# Editing a nanobody against a ribosome-associated protein

The surface this nanobody covers lies near the start of the target chain: one face of a helix, the strands beside it and a short connecting loop. The target is an HPF/RaiA family ribosome-associated protein from Xanthocytophaga, and the sequence may represent just one domain. All structures and outcomes here are computed predictions, with no experimental check.

Target sequence: MKIDIHMLNFEADDEFLNRIYNRIKSLNNYSELFTNAEVFLKKEQNSEEFNLEIRLHGRATDISANTQLGSFDDALESTYEKILNELKKRNK

Starting nanobody: DVQLQASGGGSVQAGGSLRLSCVASQNISSFNIMGWYRQVPGSQRERVALIWDDSTLYAGSVEGRFTISRDNAKNSIYLQMNNLKPEDSAVYYCRALNGGSYWGQGTQVTVSS

Backbone model:
Amino acid sequence: MKIDIHMLNFEADDEFLNRIYNRIKSLNNYSELFTNAEVFLKKEQNSEEFNLEIRLHGRATDISANTQLGSFDDALESTYEKILNELKKRNK
Amino acid sequence: DVQLQASGGGSVQAGGSLRLSCVASQNISSFNIMGWYRQVPGSQRERVALIWDDSTLYAGSVEGRFTISRDNAKNSIYLQMNNLKPEDSAVYYCRALNGGSYWGQGTQVTVSS
């Protein structure tokens, strides 16, 4: 699964970018359902908050989630859990 | 197990060019991110450029002057450094990240005015 990361108004450090890759790769059990993932990182100008969105693009459907929180670390974990929970629901 | 070998450093006059090379001991397609960092004595290493898939990221101080590139067939990344300035003088390191983090040995770049 190819992973594209888009950053708006923000430069993530390399260890955080690598952590995004590792989280997406941990979805390996579902990798046959999706062709690629997009991750969007945005720093909000007015709120000192950060938005992180994950989109998984598949043949039958796409899955996405986003979270806006005061840190990218928290936003990543929350968004990842939303994606994982949706994947588990659809594969019951 | 991962070995990274950086080379291509040297001494040049301001305005000159150098090209750094970093060769990996294994297939570089297995890494999430590769990049170049630099360090002057007494300072922390600073990020210079990153490359992942079809994307690049540059430090503002080098944007427009430096170009990172990747050649999967040679298991290598490169840093083309143009219009070099004395403040670019440093030891340059390549880095690769996946489940782990790996550093190459440094190569010295010295730019004289």

Numbering runs sequentially along each chain and follows no antibody scheme. Every edit is to the binder. Each variant is compared with the parent sequence, the best design up to that point, and its edits carry forward only if it ranks better.

## D53R+R95G

What happens when CDR2 gains an arginine and CDR3 loses one?

Result: The variant ranks worse. In the parent, binder Asp53 hydrogen-bonds to target Tyr21 but sits near the like-charged Asp4, while binder Arg95 forms salt bridges with target Asp14 and Glu15. Glycine cannot make those bridges, which may matter, but the variant has no reliable pose and the two edits cannot be separated.

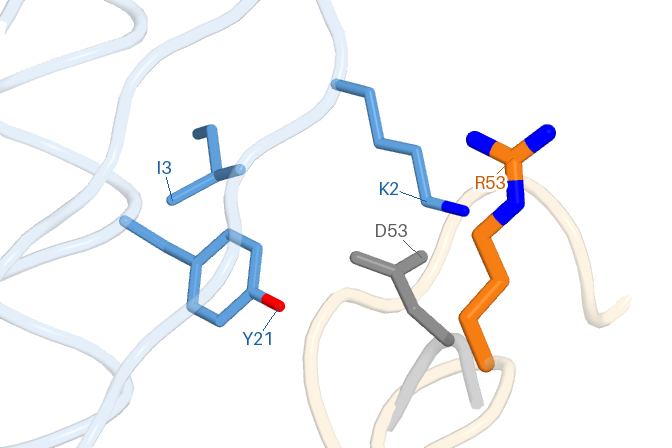
D53R near target Lys2, Ile3 and Tyr21, with the variant laid onto the earlier pose, the old side chain in gray, the new one in orange and target residues in blue. The close-ups each come from a single predicted structure, whose polar contacts are dashed; the discussion ignores those that don't recur across predictions.

## R95K

Does it matter which positive side chain CDR3 offers?

Result: Lysine ranks better, and R95K joins the parent sequence. Binder Lys95 keeps the salt bridges to target Asp14 and Glu15 and also packs against Asp14, while binder Leu97 picks up contact with Glu15. The slimmer lysine may fit this acidic end of the helix more easily.

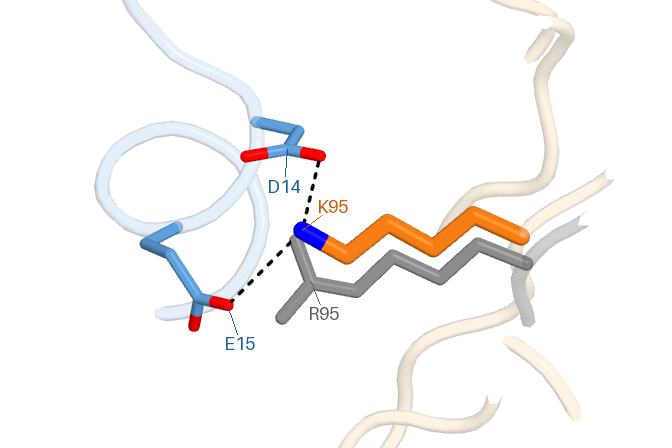
R95K beside target Asp14 and Glu15.

## D54E

How does a longer acid fare in CDR2?

Result: The ranking is about the same. Binder Asp54 rests against target Lys2 and forms a salt bridge with it, whereas Glu54 only grazes it. Binder Asp53 also loses contacts with target Ile3 and Tyr21. That these losses cost so little suggests they are not central to this pose.

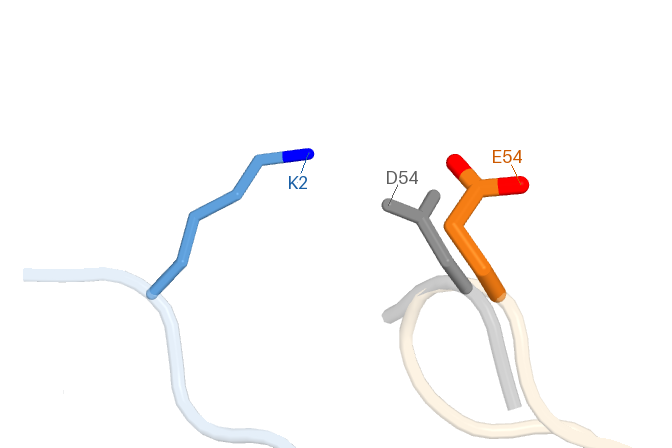
D54E beside target Lys2.

## D54L+K95I

What if charged residues in CDR2 and CDR3 both turn hydrophobic?

Result: This variant ranks far worse. No trustworthy pose emerges, and neither new side chain could replace the salt bridges from binder Asp54 to target Lys2 or from binder Lys95 to target Asp14 and Glu15. Since the Lys2 bridge seemed dispensable in D54E, position 95 is the likelier cause, though the pair cannot prove it.

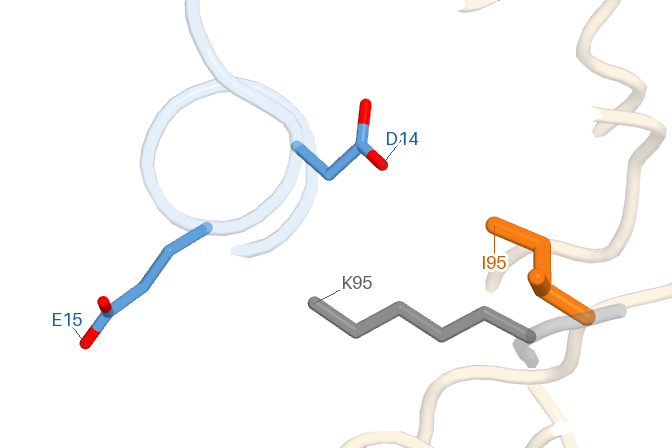
K95I beside target Asp14 and Glu15.

## L97K

What does another positive charge in CDR3 do?

Result: It leaves the ranking essentially unchanged. Binder Leu97 lies across target Asp14, Glu15 and Asn18; Lys97 concentrates on Glu15, adding a salt bridge. The pose shifts, so that framework Arg47 reaches target Asp14 while binder Asn32 loses contacts along the helix. The gains and losses may cancel.

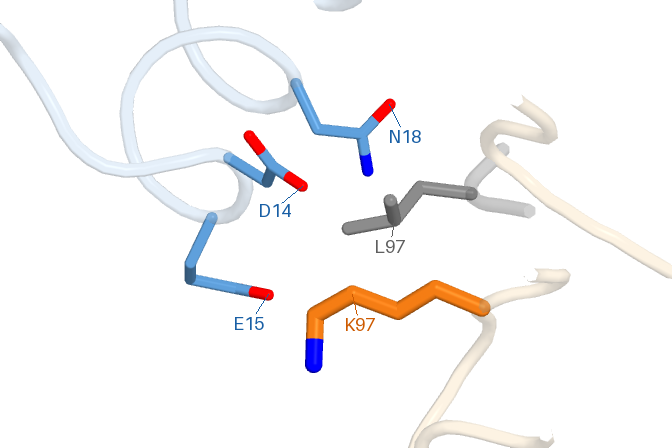
L97K with target Asp14, Glu15 and Asn18.

## N32G

What happens when this CDR1 position has no side chain?

Result: The variant ranks about level with its parent. Binder Asn32 hydrogen-bonds to target Asn18, Asn22 and Lys25 and leans on Tyr21, while Gly32 hardly reaches the helix. The backbone of binder Ile33 gains a hydrogen bond to target Asn18. Exposed polar contacts compete with water, which may be why the asparagine's count for little.

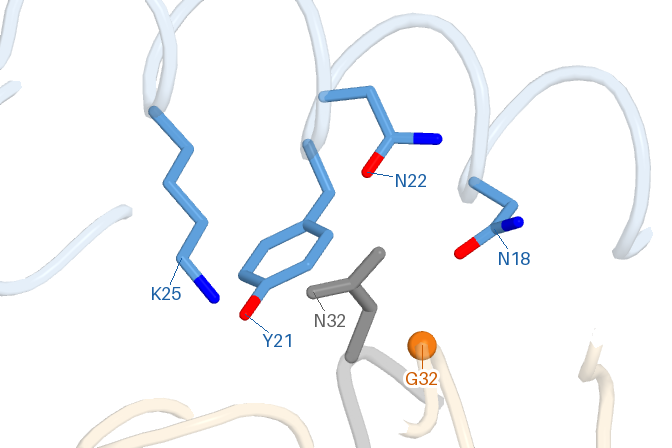
N32G opposite target Asn18, Tyr21, Asn22 and Lys25.

## S55T

How does an extra methyl group in CDR2 fare?

Result: There is no real change in rank. Binder Ser55 only brushes target Asp4, and Thr55 makes no lasting contact. Binder Trp52 loses its packing on target Ile5, and binder Asp53 again lets go of target Ile3, suggesting that these strand contacts contribute little here.

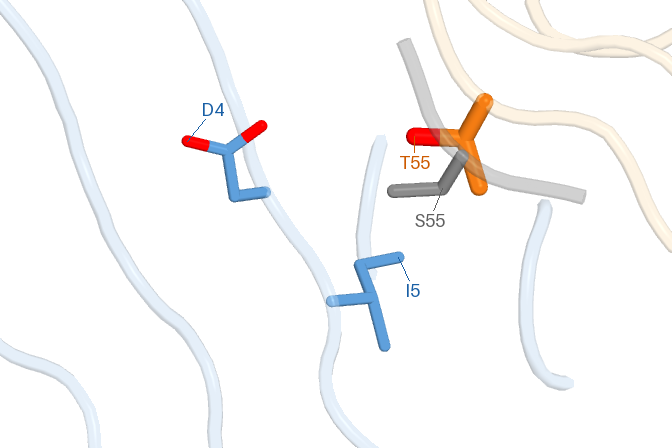
S55T near target Asp4 and Ile5.

## L97Y

What about an aromatic ring in CDR3?

Result: Tyrosine ranks much the same as leucine. Binder Tyr97 keeps the packing on target Glu15 and Asn18 but leaves Asp14. The pose moves, bringing binder Arg47 to target Asp14 and binder Leu57 to target Ile5 as binder Asn32 sheds contacts. Position 97 appears to accept quite different side chains.

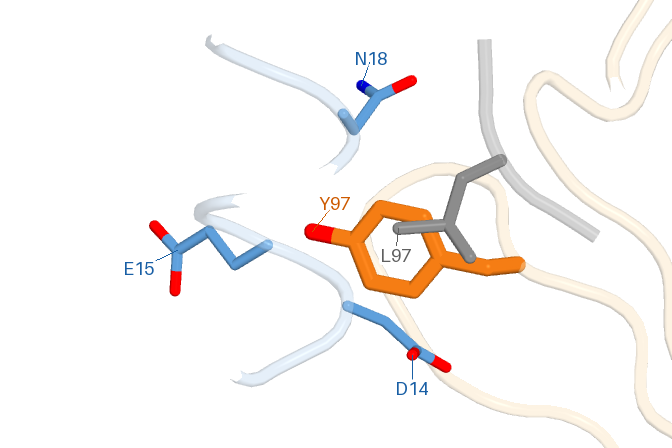
L97Y with target Asp14, Glu15 and Asn18.

## D54M

What if Asp54 turns hydrophobic while Lys95 stays?

Result: The ranking holds about steady. Binder Met54 gives up the packing and salt bridge with target Lys2 and finds no stable partner. Methionine is not leucine, but this strengthens the inference that D54L+K95I suffered mainly from losing the lysine.

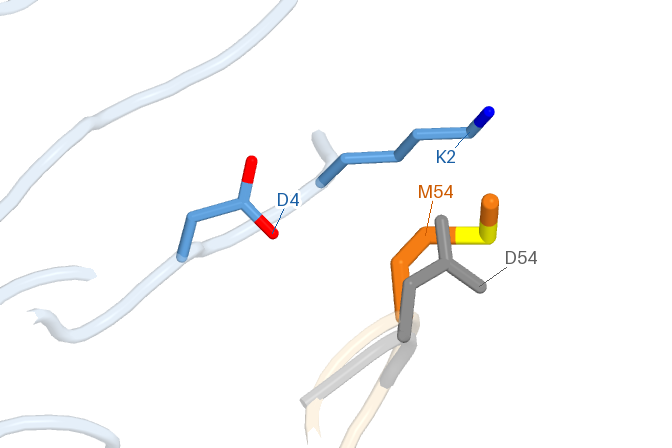
D54M near target Lys2 and Asp4.

## D53Q

How does a neutral amide compare with this CDR2 acid?

Result: The variant ranks better, so D53Q is carried forward. Binder Asp53 hydrogen-bonds to target Tyr21 and the Ile3 backbone, yet Gln53 merely skims Tyr21. The pose shifts: binder Arg47 gains a salt bridge to target Asp14, and binder Trp52 and Asp54 hydrogen-bond to target Asn18 and Tyr21, respectively.

L97K produced similar contacts without ranking better, so they are not a full explanation. Removing a negative charge near target Asp4 may also help.

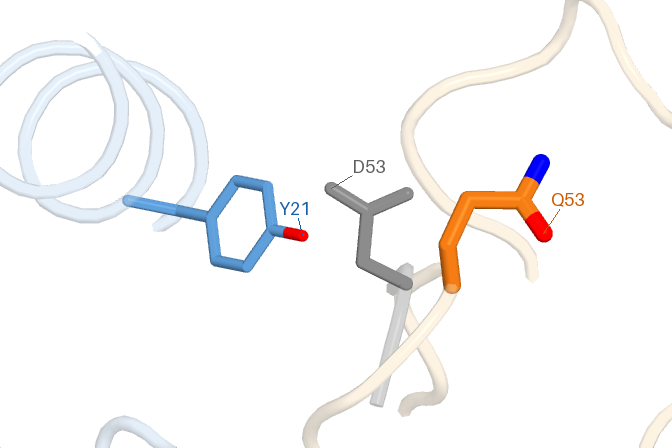
D53Q beside target Tyr21, with the old binder laid onto the new pose.

## D54S

How does a small polar residue do at position 54 in the shifted pose?

Result: Serine ranks worse. Binder Asp54 now hydrogen-bonds to target Tyr21, whereas Ser54 makes only glancing contact with target Met1, Lys2 and Tyr21. The earlier tolerance of glutamate and methionine belonged to a different pose, so the aspartate has probably gained a more useful role.

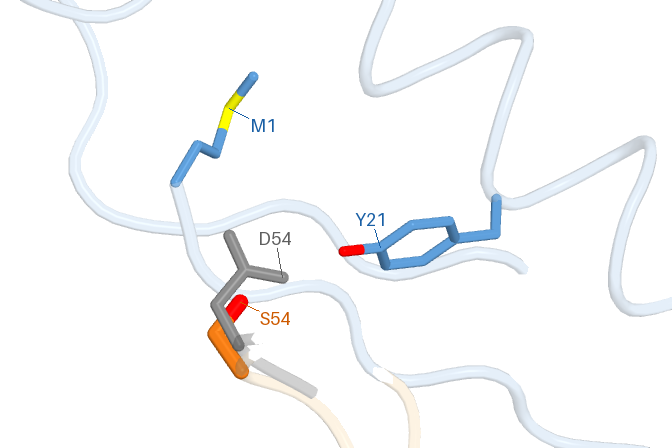
D54S near target Met1 and Tyr21.

## L50P

What does proline do at the start of CDR2?

Result: It ranks far worse. Binder Leu50 packs against target Asp14, and Pro50 has no consistent contact with the target. Proline also lacks a backbone NH and restricts the chain, so it may distort the strand that supports CDR2.

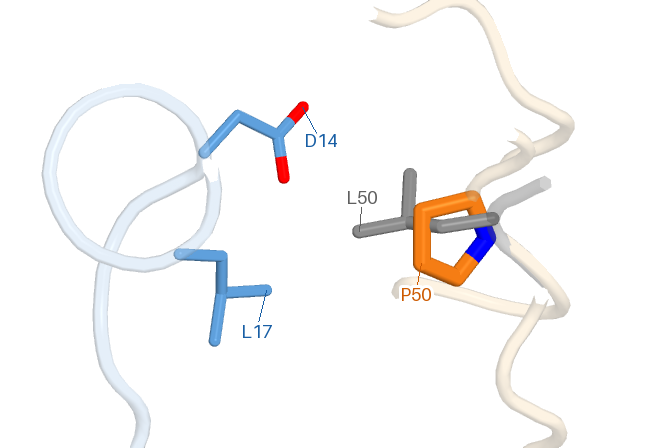
L50P near target Asp14 and Leu17.

## N32D+I33F

What happens when CDR1 takes an acid and an aromatic ring together?

Result: The pair ranks better, and both edits enter the parent sequence. Binder Ile33 scarcely meets target Asp14 and Asn18, while Phe33 packs against both. Binder Asp32 loses the asparagine's hydrogen bond to target Asn22 and just brushes Asn18.

Elsewhere, binder Tyr37 gains packing on target Asp14 as binder Leu50 loses it, and binder Leu57 reaches target Leu17. Fuller coverage of the helix is a plausible reason for the gain, but neither edit is tested alone.

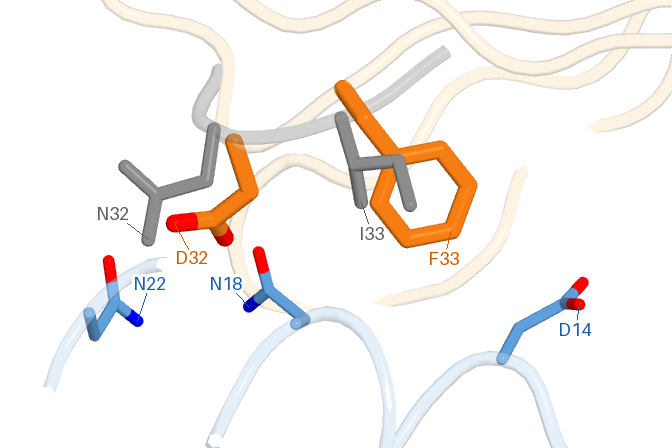
N32D+I33F with target Asp14, Asn18 and Asn22.

## W52Y

How does tyrosine compare with tryptophan in CDR2?

Result: Tyrosine ranks better, and W52Y is kept. Binder Trp52 covers target Leu17, Asn18 and Tyr21, hydrogen-bonding to Asn18. Tyr52 sits farther along the helix, packing on Tyr21 and Lys25 and hydrogen-bonding to Asn22.

Binder Phe33 spreads onto target Leu17 and Tyr21, perhaps using the space the larger ring vacates. Binder Asp32 gains a salt bridge to target Lys25, while binder Asp54 loses its links to Lys25 and Tyr21.

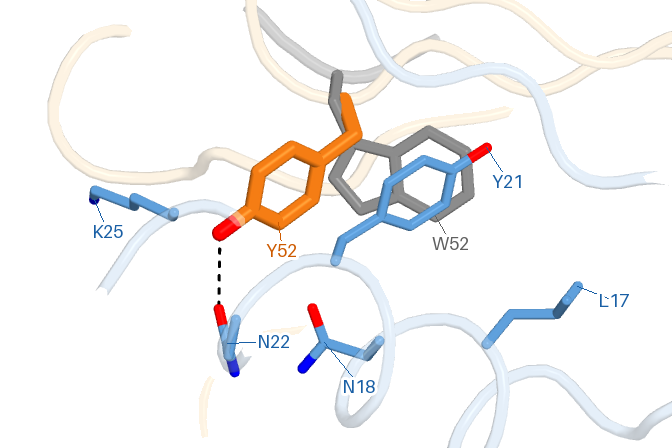
W52Y along target Leu17, Asn18, Tyr21, Asn22 and Lys25.

## Y52H+K95E

What follows from a smaller ring in CDR2 and a reversed charge in CDR3?

Result: The combination ranks far worse. Binder His52 keeps only the packing on target Tyr21. Binder Glu95 puts a negative charge next to target Asp14, where lysine made a salt bridge, and the bridge from binder Asp32 to target Lys25 also disappears. Repulsion and lost helix contacts could both contribute.

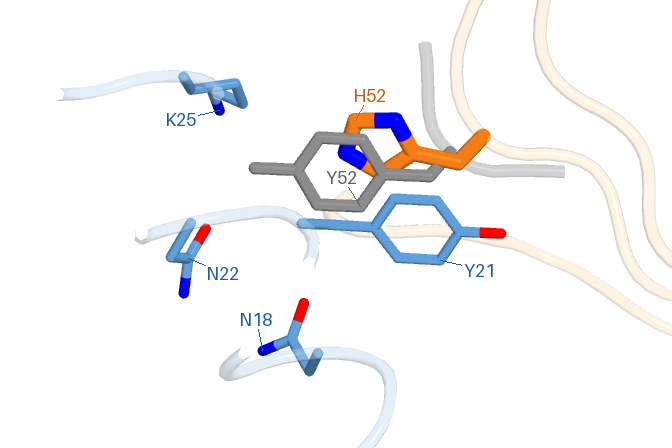
Y52H with target Asn18, Tyr21, Asn22 and Lys25.

## F33M

How does a flexible hydrophobic chain compare with the CDR1 ring?

Result: Methionine ranks worse. Binder Met33 still touches target Asp14, Asn18 and Tyr21 but misses Leu17, which Phe33 covers. Binder Asp32 trades its bridge with target Lys25 for contacts with Asn18. A broad, rigid ring seems to fill this space more fully.

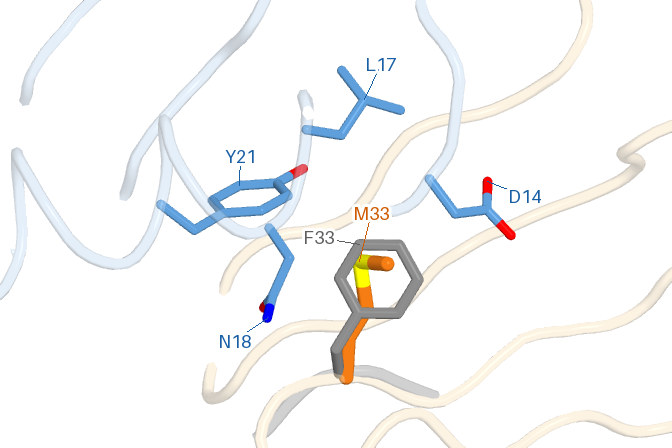
F33M against target Asp14, Leu17, Asn18 and Tyr21.

## Y52F

What happens when Tyr52 loses only its hydroxyl?

Result: The variant ranks far worse. Binder Phe52 stays on target Tyr21 but loses the hydrogen bond to Asn22 and the packing on Lys25. Binder Asp32 also parts from target Lys25, and binder Phe33 from target Leu17 and Tyr21. The hydroxyl probably fixes the ring in a position that lets its neighbors settle.

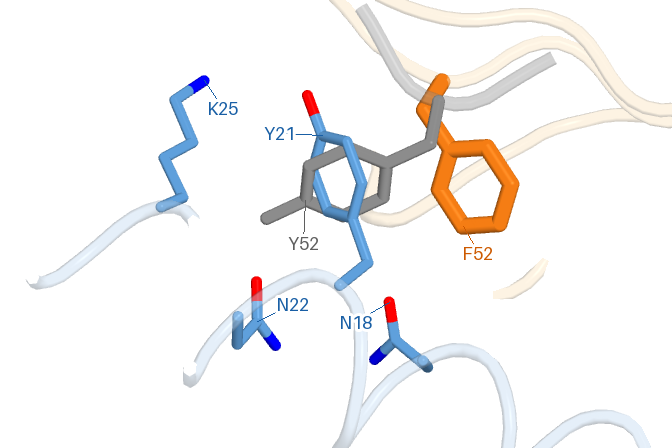
Y52F with target Asn18, Tyr21, Asn22 and Lys25.

## T56A

What does trimming this CDR2 threonine do?

Result: The rank hardly moves. Binder Thr56 has only marginal contact with target Tyr21, and Ala56 has none that persists. Binder Leu97 gains packing on target Glu15, but position 56 itself looks peripheral.

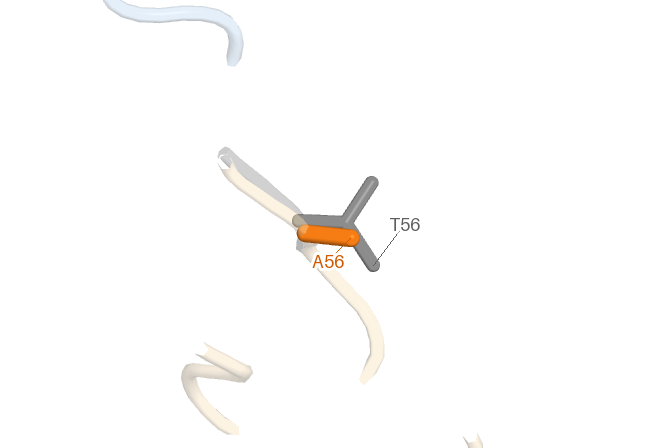
Close-up of T56A, with no target residue near enough to be drawn.

## The final design

The best design carries N32D+I33F+W52Y+D53Q+R95K. It ranks far better than the starting nanobody, and its interface is predicted with confidence.

Final sequence: DVQLQASGGGSVQAGGSLRLSCVASQNISSFDFMGWYRQVPGSQRERVALIYQDSTLYAGSVEGRFTISRDNAKNSIYLQMNNLKPEDSAVYYCKALNGGSYWGQGTQVTVSS

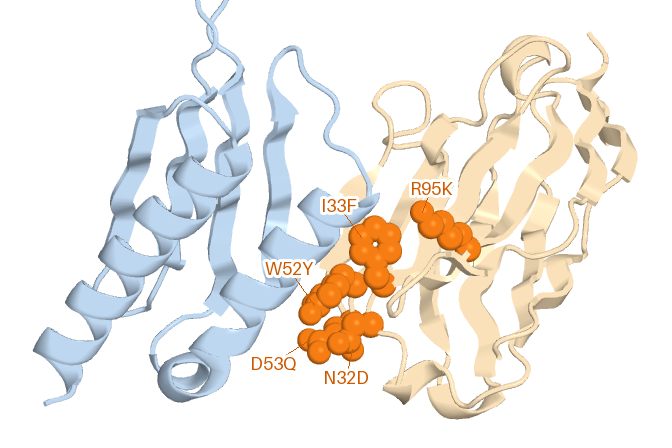
The whole final complex, with the target in pale blue, the binder in pale orange and the side chains that differ from the start as orange spheres.

## What this target wants from a binder

The predictions favor a binder that matches the helix from target Asp14 to Lys25. At the acidic end they favor positive charge, with lysine preferred over arginine at binder position 95. Framework Arg47 bridges to target Glu11 and Asp14, and framework Tyr37 hydrogen-bonds to Asp14, though neither is tested by an edit.

Along the helix, they favor aromatic rings: binder Phe33 over target Leu17, Asn18 and Tyr21, and binder Tyr52 against target Tyr21 and Lys25, with its hydroxyl available to Asn22. Binder Leu50 and Leu57 add hydrophobic packing. At the far end, binder Asp32 pairs with target Lys25, and neutral glutamine is preferred to aspartate at binder position 53.

Binder positions 55, 56 and 97 tolerate the edits tried, while tolerance at 54 appears to depend on the pose. The predictions argue against proline at 50, methionine at 33 and removing the hydroxyl of Tyr52. Every variant without a positive charge at 95 also ranks worse, although each carries a second edit.